Client: My target is a winged helix-turn-helix domain-containing protein from an unclassified Nocardioides: MIEVQDIRLDPVSRRTWRGSKEVVLSRKEFDLVQALMERAGRVVSRDELMREVWHTTFWTSSKTIDVHLGWVRRKLGDDSRHPRLITTIRGEGLRFETEDHSN

My starting nanobody, numbered sequentially along the chain, is: QVQLQESGGGLVQPGGSLRLSCAASGRISSTYMMSWFRQAPGKEREFVAVATEGGAFTFYADSVQGRFTVSRDDAKNTVYLQMNSLKPEDTAVYYCAIIRRDSLIDDPAYWGQGTQVTVSS

Here is the predicted structure of the unmutated complex.
Amino acid sequence: MIEVQDIRLDPVSRRTWRGSKEVVLSRKEFDLVQALMERAGRVVSRDELMREVWHTTFWTSSKTIDVHLGWVRRKLGDDSRHPRLITTIRGEGLRFETEDHSN
Amino acid sequence: QVQLQESGGGLVQPGGSLRLSCAASGRISSTYMMSWFRQAPGKEREFVAVATEGGAFTFYADSVQGRFTVSRDDAKNTVYLQMNSLKPEDTAVYYCAIIRRDSLIDDPAYWGQGTQVTVSS
Repeated sequence: MIEVQDIRLDPVSRRTWRGSKEVVLSRKEFDLVQALMERAGRVVSRDELMREVWHTTFWTSSKTIDVHLGWVRRKLGDDSRHPRLITTIRGEGLRFETEDHSN
Repeated sequence: QVQLQESGGGLVQPGGSLRLSCAASGRISSTYMMSWFRQAPGKEREFVAVATEGGAFTFYADSVQGRFTVSRDDAKNTVYLQMNSLKPEDTAVYYCAIIRRDSLIDDPAYWGQGTQVTVSS
């Protein structure tokens, strides 16, 4: 069980919750969230995410991750304009926030 | 077993607009992504736009962001590309494509035949 903020993710059962509410993620959505949560607080590059989640070192577009991030944000209730869970660090990658930085 | 038919291409002056349509025949799941690619003469095919399930999310290549709009009509199995403020560099054959959910954007399962868009003064 991995827990960051109010998100809980169980790699064994492949189940995810936000608070008391279970969130159903697709296989790749789950793998993306798990990879980010395992590295919570660190910026994870898009290259690393493609290797860890899609098991590839070849692609011609970065939009694969952006599409799945959009689905993940909607399902977790994260706001892409004011994210509290997953922040895009332009030019570097994605970070799962360890704390809600609403200050 | 899916066939894609593009339409709406043509010749247009710079600053003009076109709307492309692509109808899918055969059975597709609402979980497939519908997308547009383009290939200019002498260049590799490049991503233009994608619409996810029901048009819930759209994503664009940087070169077309703010000028092009992708949309879906799932009742008609049709994706559209509204192209505004067209520039000569938008000249290309435009391809419709279907991408399986969880697949790489660069690896569509089905391709259309293409429609020519020419932007010239």

Consultant: Every structure and effect on binding here is a computational judgment from a modelled interface, not a measurement.

Client: Binder Phe57, in CDR2, rests against target Gly70, Trp71 and Arg74, and Leu104, in CDR3, against target Trp54 and Thr64. Will Phe57Val/Leu104Ser let the binder engage more strongly?

Consultant: No, less strongly by prediction, so the start remains our reference, the best design so far. The mutant has no reliable placement. Both substitutions shrink hydrophobic side chains, probably costing buried surface, but their effects can't be separated.

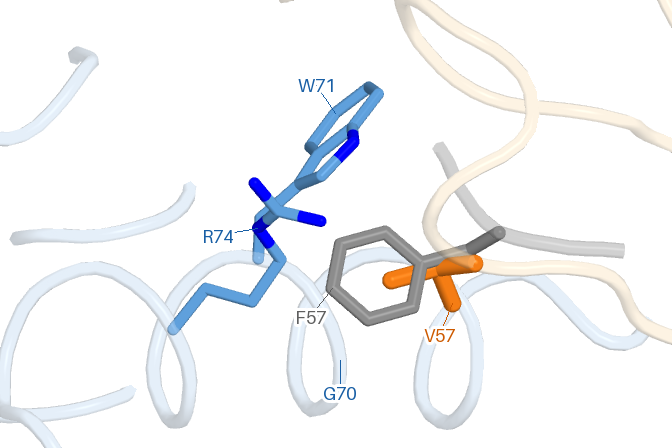
Phe57Val beside target Gly70, Trp71 and Arg74, with the old side chain gray, the new one orange and target residues blue. Each close-up shows one of several predicted models, with close polar atoms joined by dashes; some don't hold up in repeat predictions, and the text doesn't count them.

Client: In CDR3, Arg101 forms a salt bridge with target Glu29, touches Trp71 and lies near the like-charged Lys75. Does Arg101Glu/Leu104Asp reduce the binder's hold?

Consultant: Yes, the predicted hold is reduced, and the pose is uncertain. Burying a charge against target Trp54, where leucine sat, could be costly, though either substitution might be responsible.

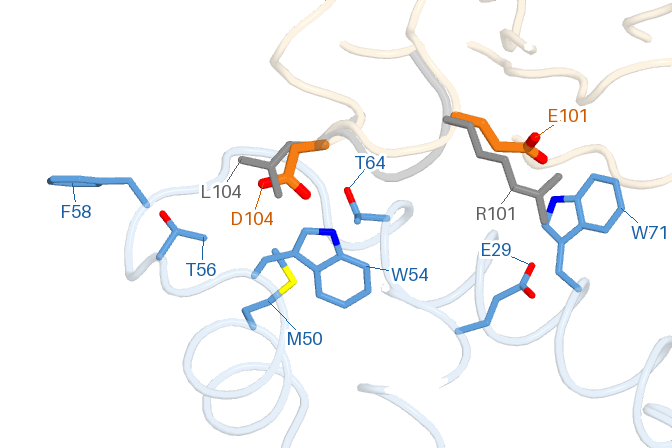
Arg101Glu/Leu104Asp laid onto the earlier pose, near target Glu29, Trp54, Thr64 and Trp71.

Client: Binder Phe59, in CDR2, lies on target Asp66 and Val67. Asp102, in CDR3, hydrogen-bonds to target Ser26 and His68, touches Lys28 and makes a backbone hydrogen bond with Trp54. Does Phe59Leu/Asp102Phe bind better or worse than the reference?

Consultant: Worse; predicted binding drops, with no dependable pose. Phenylalanine can't reproduce aspartate's side-chain hydrogen bonds, which may matter, but the ring at 59 disappears too.

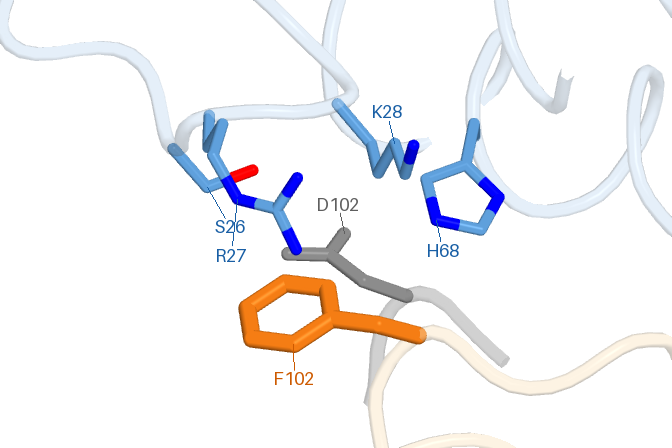
Asp102Phe near target Ser26, Arg27, Lys28 and His68.

Client: Binder Asp106, also in CDR3, nestles against target Thr60 and Ser61, hydrogen-bonding to both backbones and the threonine side chain. Will Asp102Gln/Asp106Ser strengthen engagement?

Consultant: No, it is expected to weaken, and the binder finds no convincing position. Both replacements are polar but neutral, so these sites may need the charge or shape of aspartate.

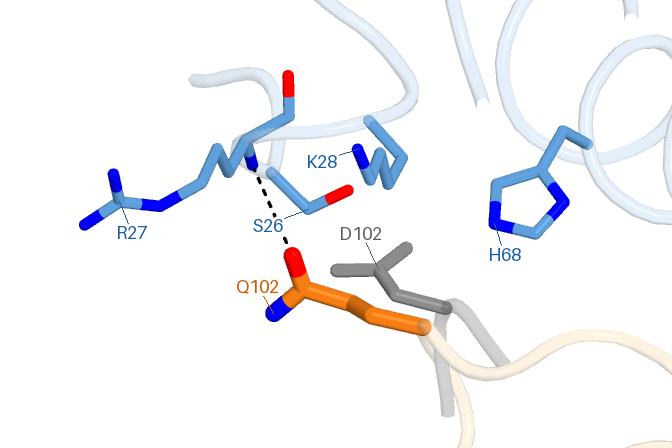
Asp102Gln near target Ser26, Arg27, Lys28 and His68.

Client: Does Asp102Ala alone, removing the group that bonds to target Ser26 and His68, loosen the hold?

Consultant: Yes, the computed hold is looser, again without a trustworthy pose. This isolates position 102. Phenylalanine, glutamine and alanine all lack the carboxylate, which I infer helps anchor CDR3 beside target Lys28.

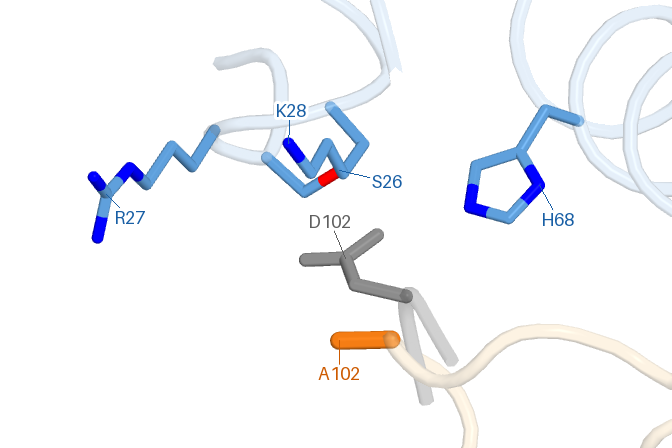
Asp102Ala near target Ser26, Arg27, Lys28 and His68.

Client: Ile105, in CDR3, touches target Lys63 and Thr64 and makes a backbone hydrogen bond with the latter. I'm considering ordering Ile105Leu. Is it better or worse?

Consultant: Neither, it's predicted to be about the same, so isoleucine stays. Leucine preserves those contacts, presumably because it is similar in size and hydrophobicity. Binder Asp62 gains a salt bridge to target Lys63, without evident benefit.

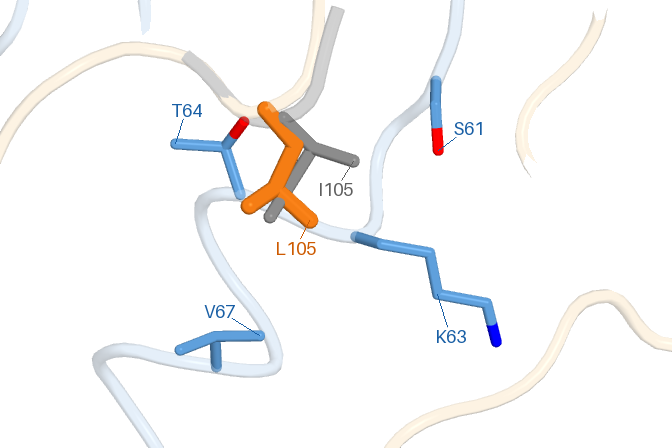
Ile105Leu among target Ser61, Lys63, Thr64 and Val67.

Client: Glu53, in CDR2, has no consistent contact with the target. Will Glu53Phe make the binder engage more strongly?

Consultant: Yes, more strongly in the prediction, and it becomes the reference. Phenylalanine makes no lasting contact either, but binder Asp102 gains hydrogen bonds to the backbones of target Arg27 and Lys28. The effect may be indirect, through how the loops settle.

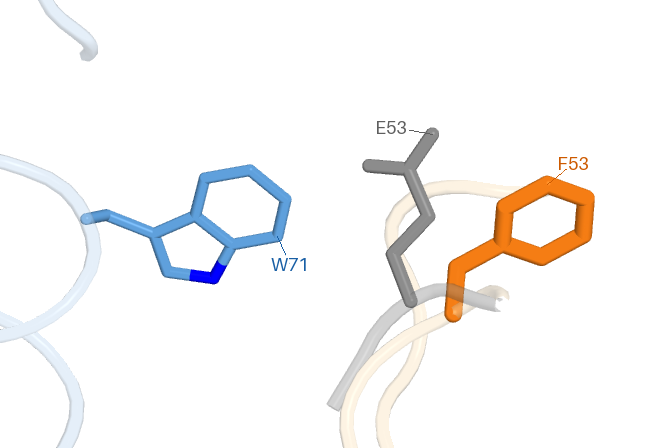
Glu53Phe, shown with target Trp71.

Client: Binder Phe57 still covers target Gly70, Trp71 and Arg74, while Asp106 bonds to target Thr60 and Ser61 and touches Trp59. Does Phe57Ile/Asp106Thr reduce the hold?

Consultant: Yes, the predicted hold is greatly reduced, with no credible pose. Side chains that branch close to the backbone may fit these sites poorly, and a ring and a charge are both lost. I can't apportion the damage.

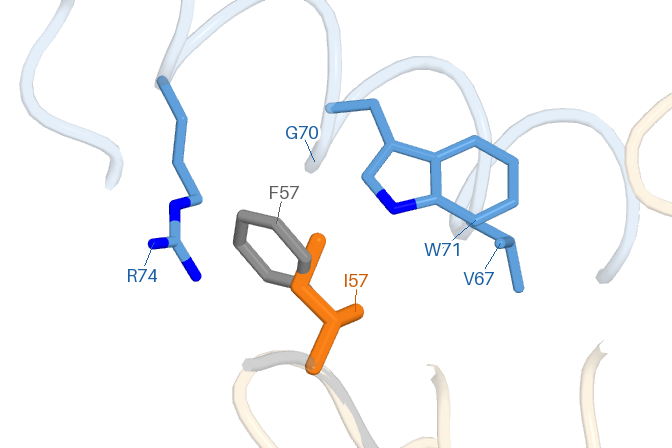
Phe57Ile near target Val67, Gly70, Trp71 and Arg74.

Client: Thr31, in CDR1, makes no regular target contact, and Arg101 still pairs with target Glu29, close to Lys75. How does Thr31Ser/Arg101Glu compare with the reference?

Consultant: Better; predicted binding improves, and both substitutions carry forward. Ser31 stays out of contact, while Glu101 lies against target Arg27 and hydrogen-bonds to its backbone. The pose shifts: binder Val50 and Thr58 reach target Trp71, and Phe57 reaches Lys75. Binder Met33, Phe57 and Tyr60 let go of target Val67, Gly70 and Lys63, respectively.

An acid plausibly suits Arg27, though Ser31 may contribute. The result also casts suspicion on Leu104Asp in the earlier pairing with Arg101Glu.

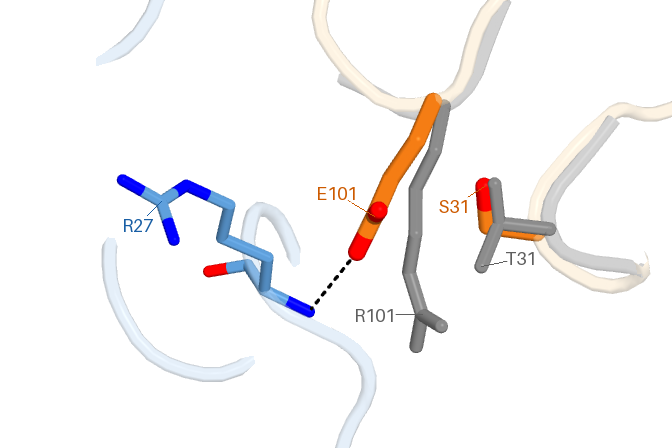
Thr31Ser/Arg101Glu with target Arg27, the old binder laid onto the new pose.

Client: Binder Phe57 now touches target Trp71, Arg74 and Lys75, and Phe59 touches target Asp66, Val67 and Trp71. Will Phe57Leu/Phe59His strengthen engagement?

Consultant: No, it is modelled as about equally strong, and the reference stands. Leu57 loses target Lys75 and His59 loses Asp66, but the other contacts survive. Covering Trp71 may be what counts, and position 57 apparently needn't be aromatic in this pose.

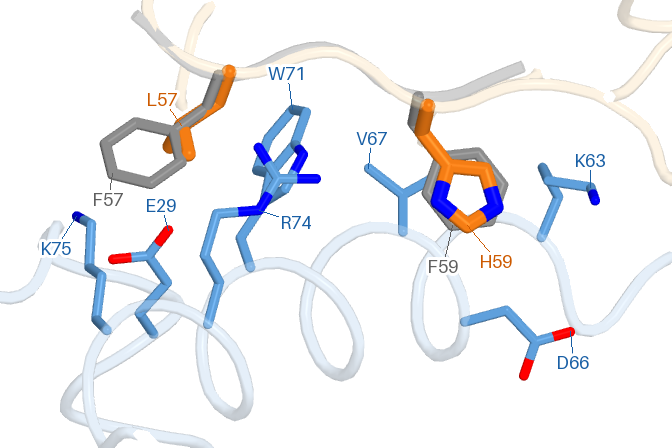
Phe57Leu/Phe59His near target Asp66, Val67, Trp71, Arg74 and Lys75.

Client: Ala56, in CDR2, only grazes target Arg74, and Arg100, in CDR3, has no stable target contact. Does Ala56Glu/Arg100Glu reduce the hold?

Consultant: No, the predicted hold becomes firmer, making this the reference. Neither glutamate touches the target consistently, so contacts don't explain it. A more negative binder might complement a face bearing Arg27, Lys28, Arg74 and Lys75, but neither substitution can be credited alone.

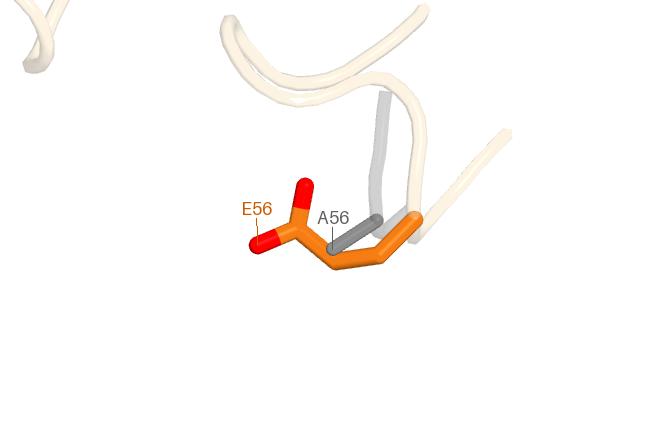
Ala56Glu, with no target residue close enough to be drawn.

Client: Binder Asp106 now hydrogen-bonds to target Ser61. If I order Asp106Lys, should I expect better or worse binding?

Consultant: Far worse; computed binding drops sharply and the placement becomes unreliable. This isolates position 106. A long, positive side chain probably can't replace a short hydrogen-bond acceptor, particularly near target Lys63.

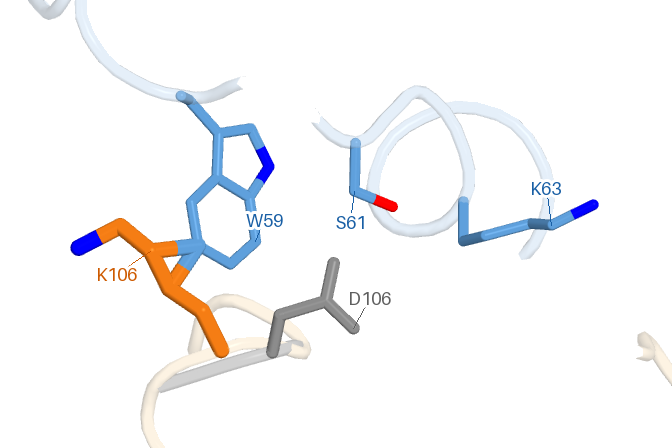
Asp106Lys near target Trp59, Ser61 and Lys63.

Client: Ala51, in CDR2, just brushes target Trp71. Will Ala51Tyr let the binder engage more strongly?

Consultant: No, less strongly by prediction, so alanine stays. Tyrosine makes no persistent target contact. Its bulk might disturb the binder's own packing, though the contacts don't establish a cause.

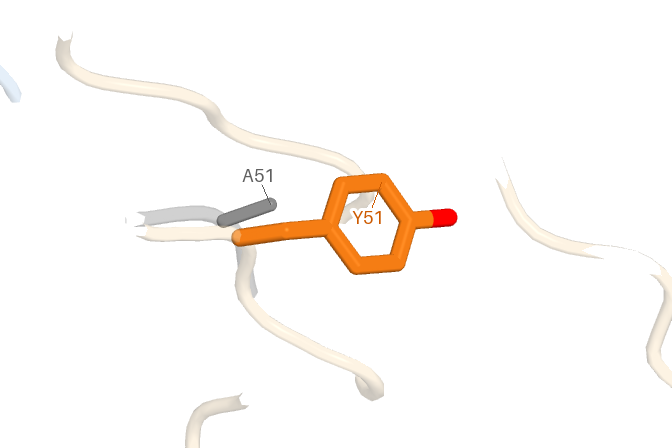
Ala51Tyr, with no target residue near enough to be shown.

Client: Thr58, in CDR2, makes a backbone hydrogen bond with target Trp71, and Asp106 bonds to target Ser61. Does Thr58Pro/Asp106Asn weaken the hold?

Consultant: Yes, the modelled hold is weaker. Pro58 and Asn106 scarcely reach those partners, although binder Phe57 picks up a backbone hydrogen bond with Trp71. Proline constrains the backbone and asparagine lacks the charge, so either could be at fault.

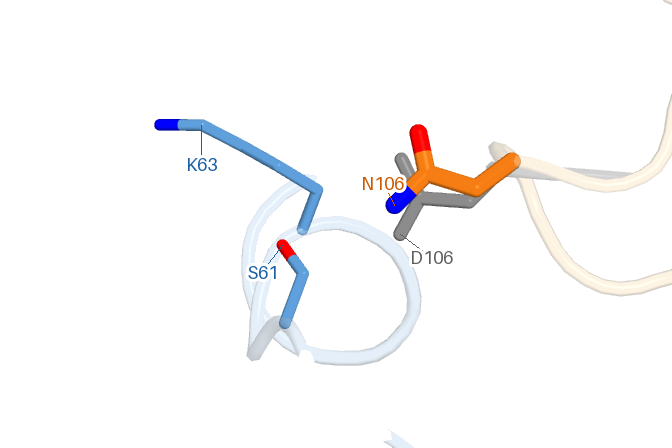
Asp106Asn near target Ser61 and Lys63.

Client: Met33, in CDR1, leans on target Trp71. Is Met33Leu/Asp106Asn, again altering the partner of target Ser61, better or worse than the reference?

Consultant: Far worse; predicted binding falls steeply. Leu33 touches target Val67 and Trp71, Asn106 bonds to target Thr60 instead, and the pose shifts. New contacts appear, including a salt bridge from binder Glu56 to target Arg74. However, binder Val50 leaves target Val67 and Trp71, and Phe57 leaves Arg74. Every mutant lacking Asp106 has fared worse, which suggests its carboxylate matters, though Leu33 may share the blame.

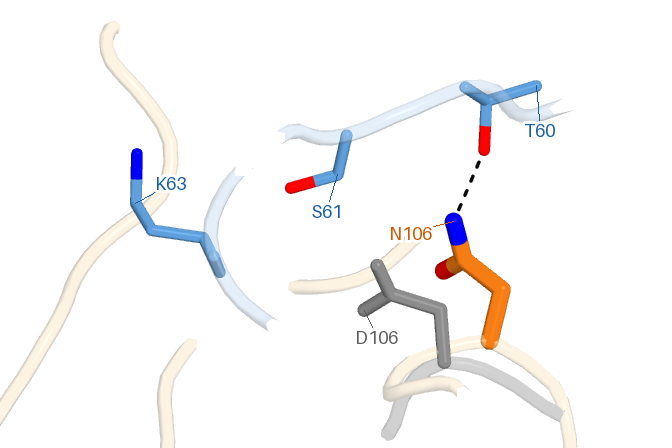
Asp106Asn near target Thr60, Ser61 and Lys63.

Client: Binder Thr58 has its backbone bond with target Trp71, and Leu104 sits against target Trp54 and Thr64. Will Thr58Ser/Leu104Phe strengthen engagement?

Consultant: No, it is predicted to be much weaker, with no settled pose. Serine could in principle keep a backbone bond, so I suspect phenylalanine fits poorly at 104. With the serine and aspartate results there, that hints at a site tailored to leucine, although none was tried alone.

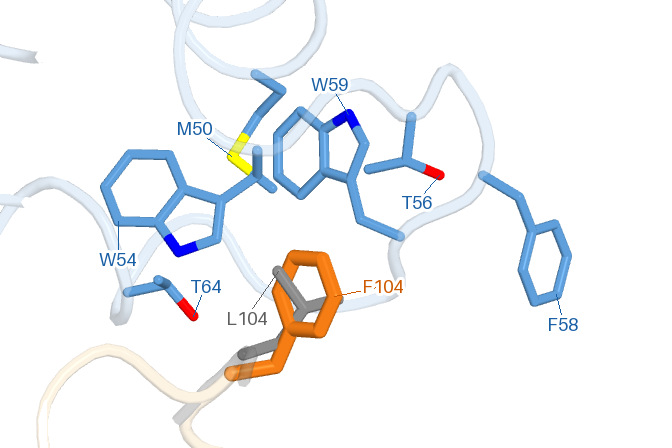
Leu104Phe among target Met50, Trp54, Thr56, Phe58, Trp59 and Thr64.

Client: Which design comes out best overall?

Consultant: The one carrying Thr31Ser/Glu53Phe/Ala56Glu/Arg100Glu/Arg101Glu, predicted to bind far better than the start, with a confidently modelled interface: QVQLQESGGGLVQPGGSLRLSCAASGRISSSYMMSWFRQAPGKEREFVAVATFGGEFTFYADSVQGRFTVSRDDAKNTVYLQMNSLKPEDTAVYYCAIIEEDSLIDDPAYWGQGTQVTVSS

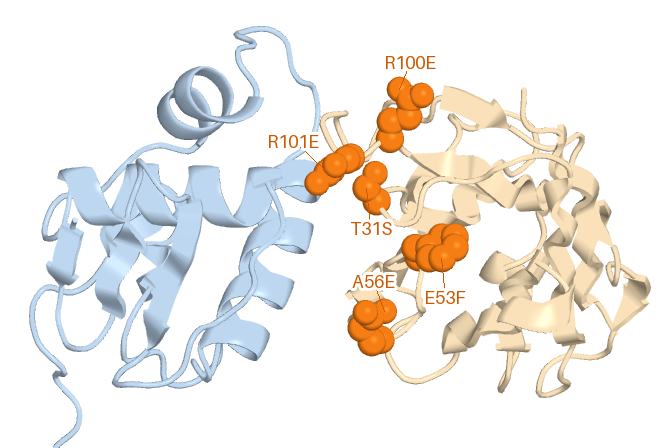
The whole final complex, with the target pale blue, the binder pale orange and side chains that differ from the start as orange spheres.

Client: What does this target want from a binder?

Consultant: The predictions favor hydrophobic cover over the target helix bearing Val67 and Trp71, supplied by binder Met33, Val50, Thr52, Phe57 and Phe59, with a backbone hydrogen bond from Thr58. Leucine at 57 and histidine at 59 are tolerated together. In CDR3, they favor leucine at 104 against target Trp54 and Thr64, and isoleucine or leucine at 105 against target Lys63 and Thr64.

They also favor acids around that core. Binder Glu101 and Asp102 both form salt bridges with target Arg27 in the final model, and Asp106 hydrogen-bonds to target Ser61. Away from direct contact, Phe53 and the Glu56/Glu100 pair help for less certain reasons.

The clearest things to avoid are losing the carboxylate at binder 102, or putting lysine at 106 or tyrosine at 51. Paired substitutions also argue, less firmly, against neutral residues at 106, valine or isoleucine at 57, proline at 58, and polar or bulkier replacements for Leu104.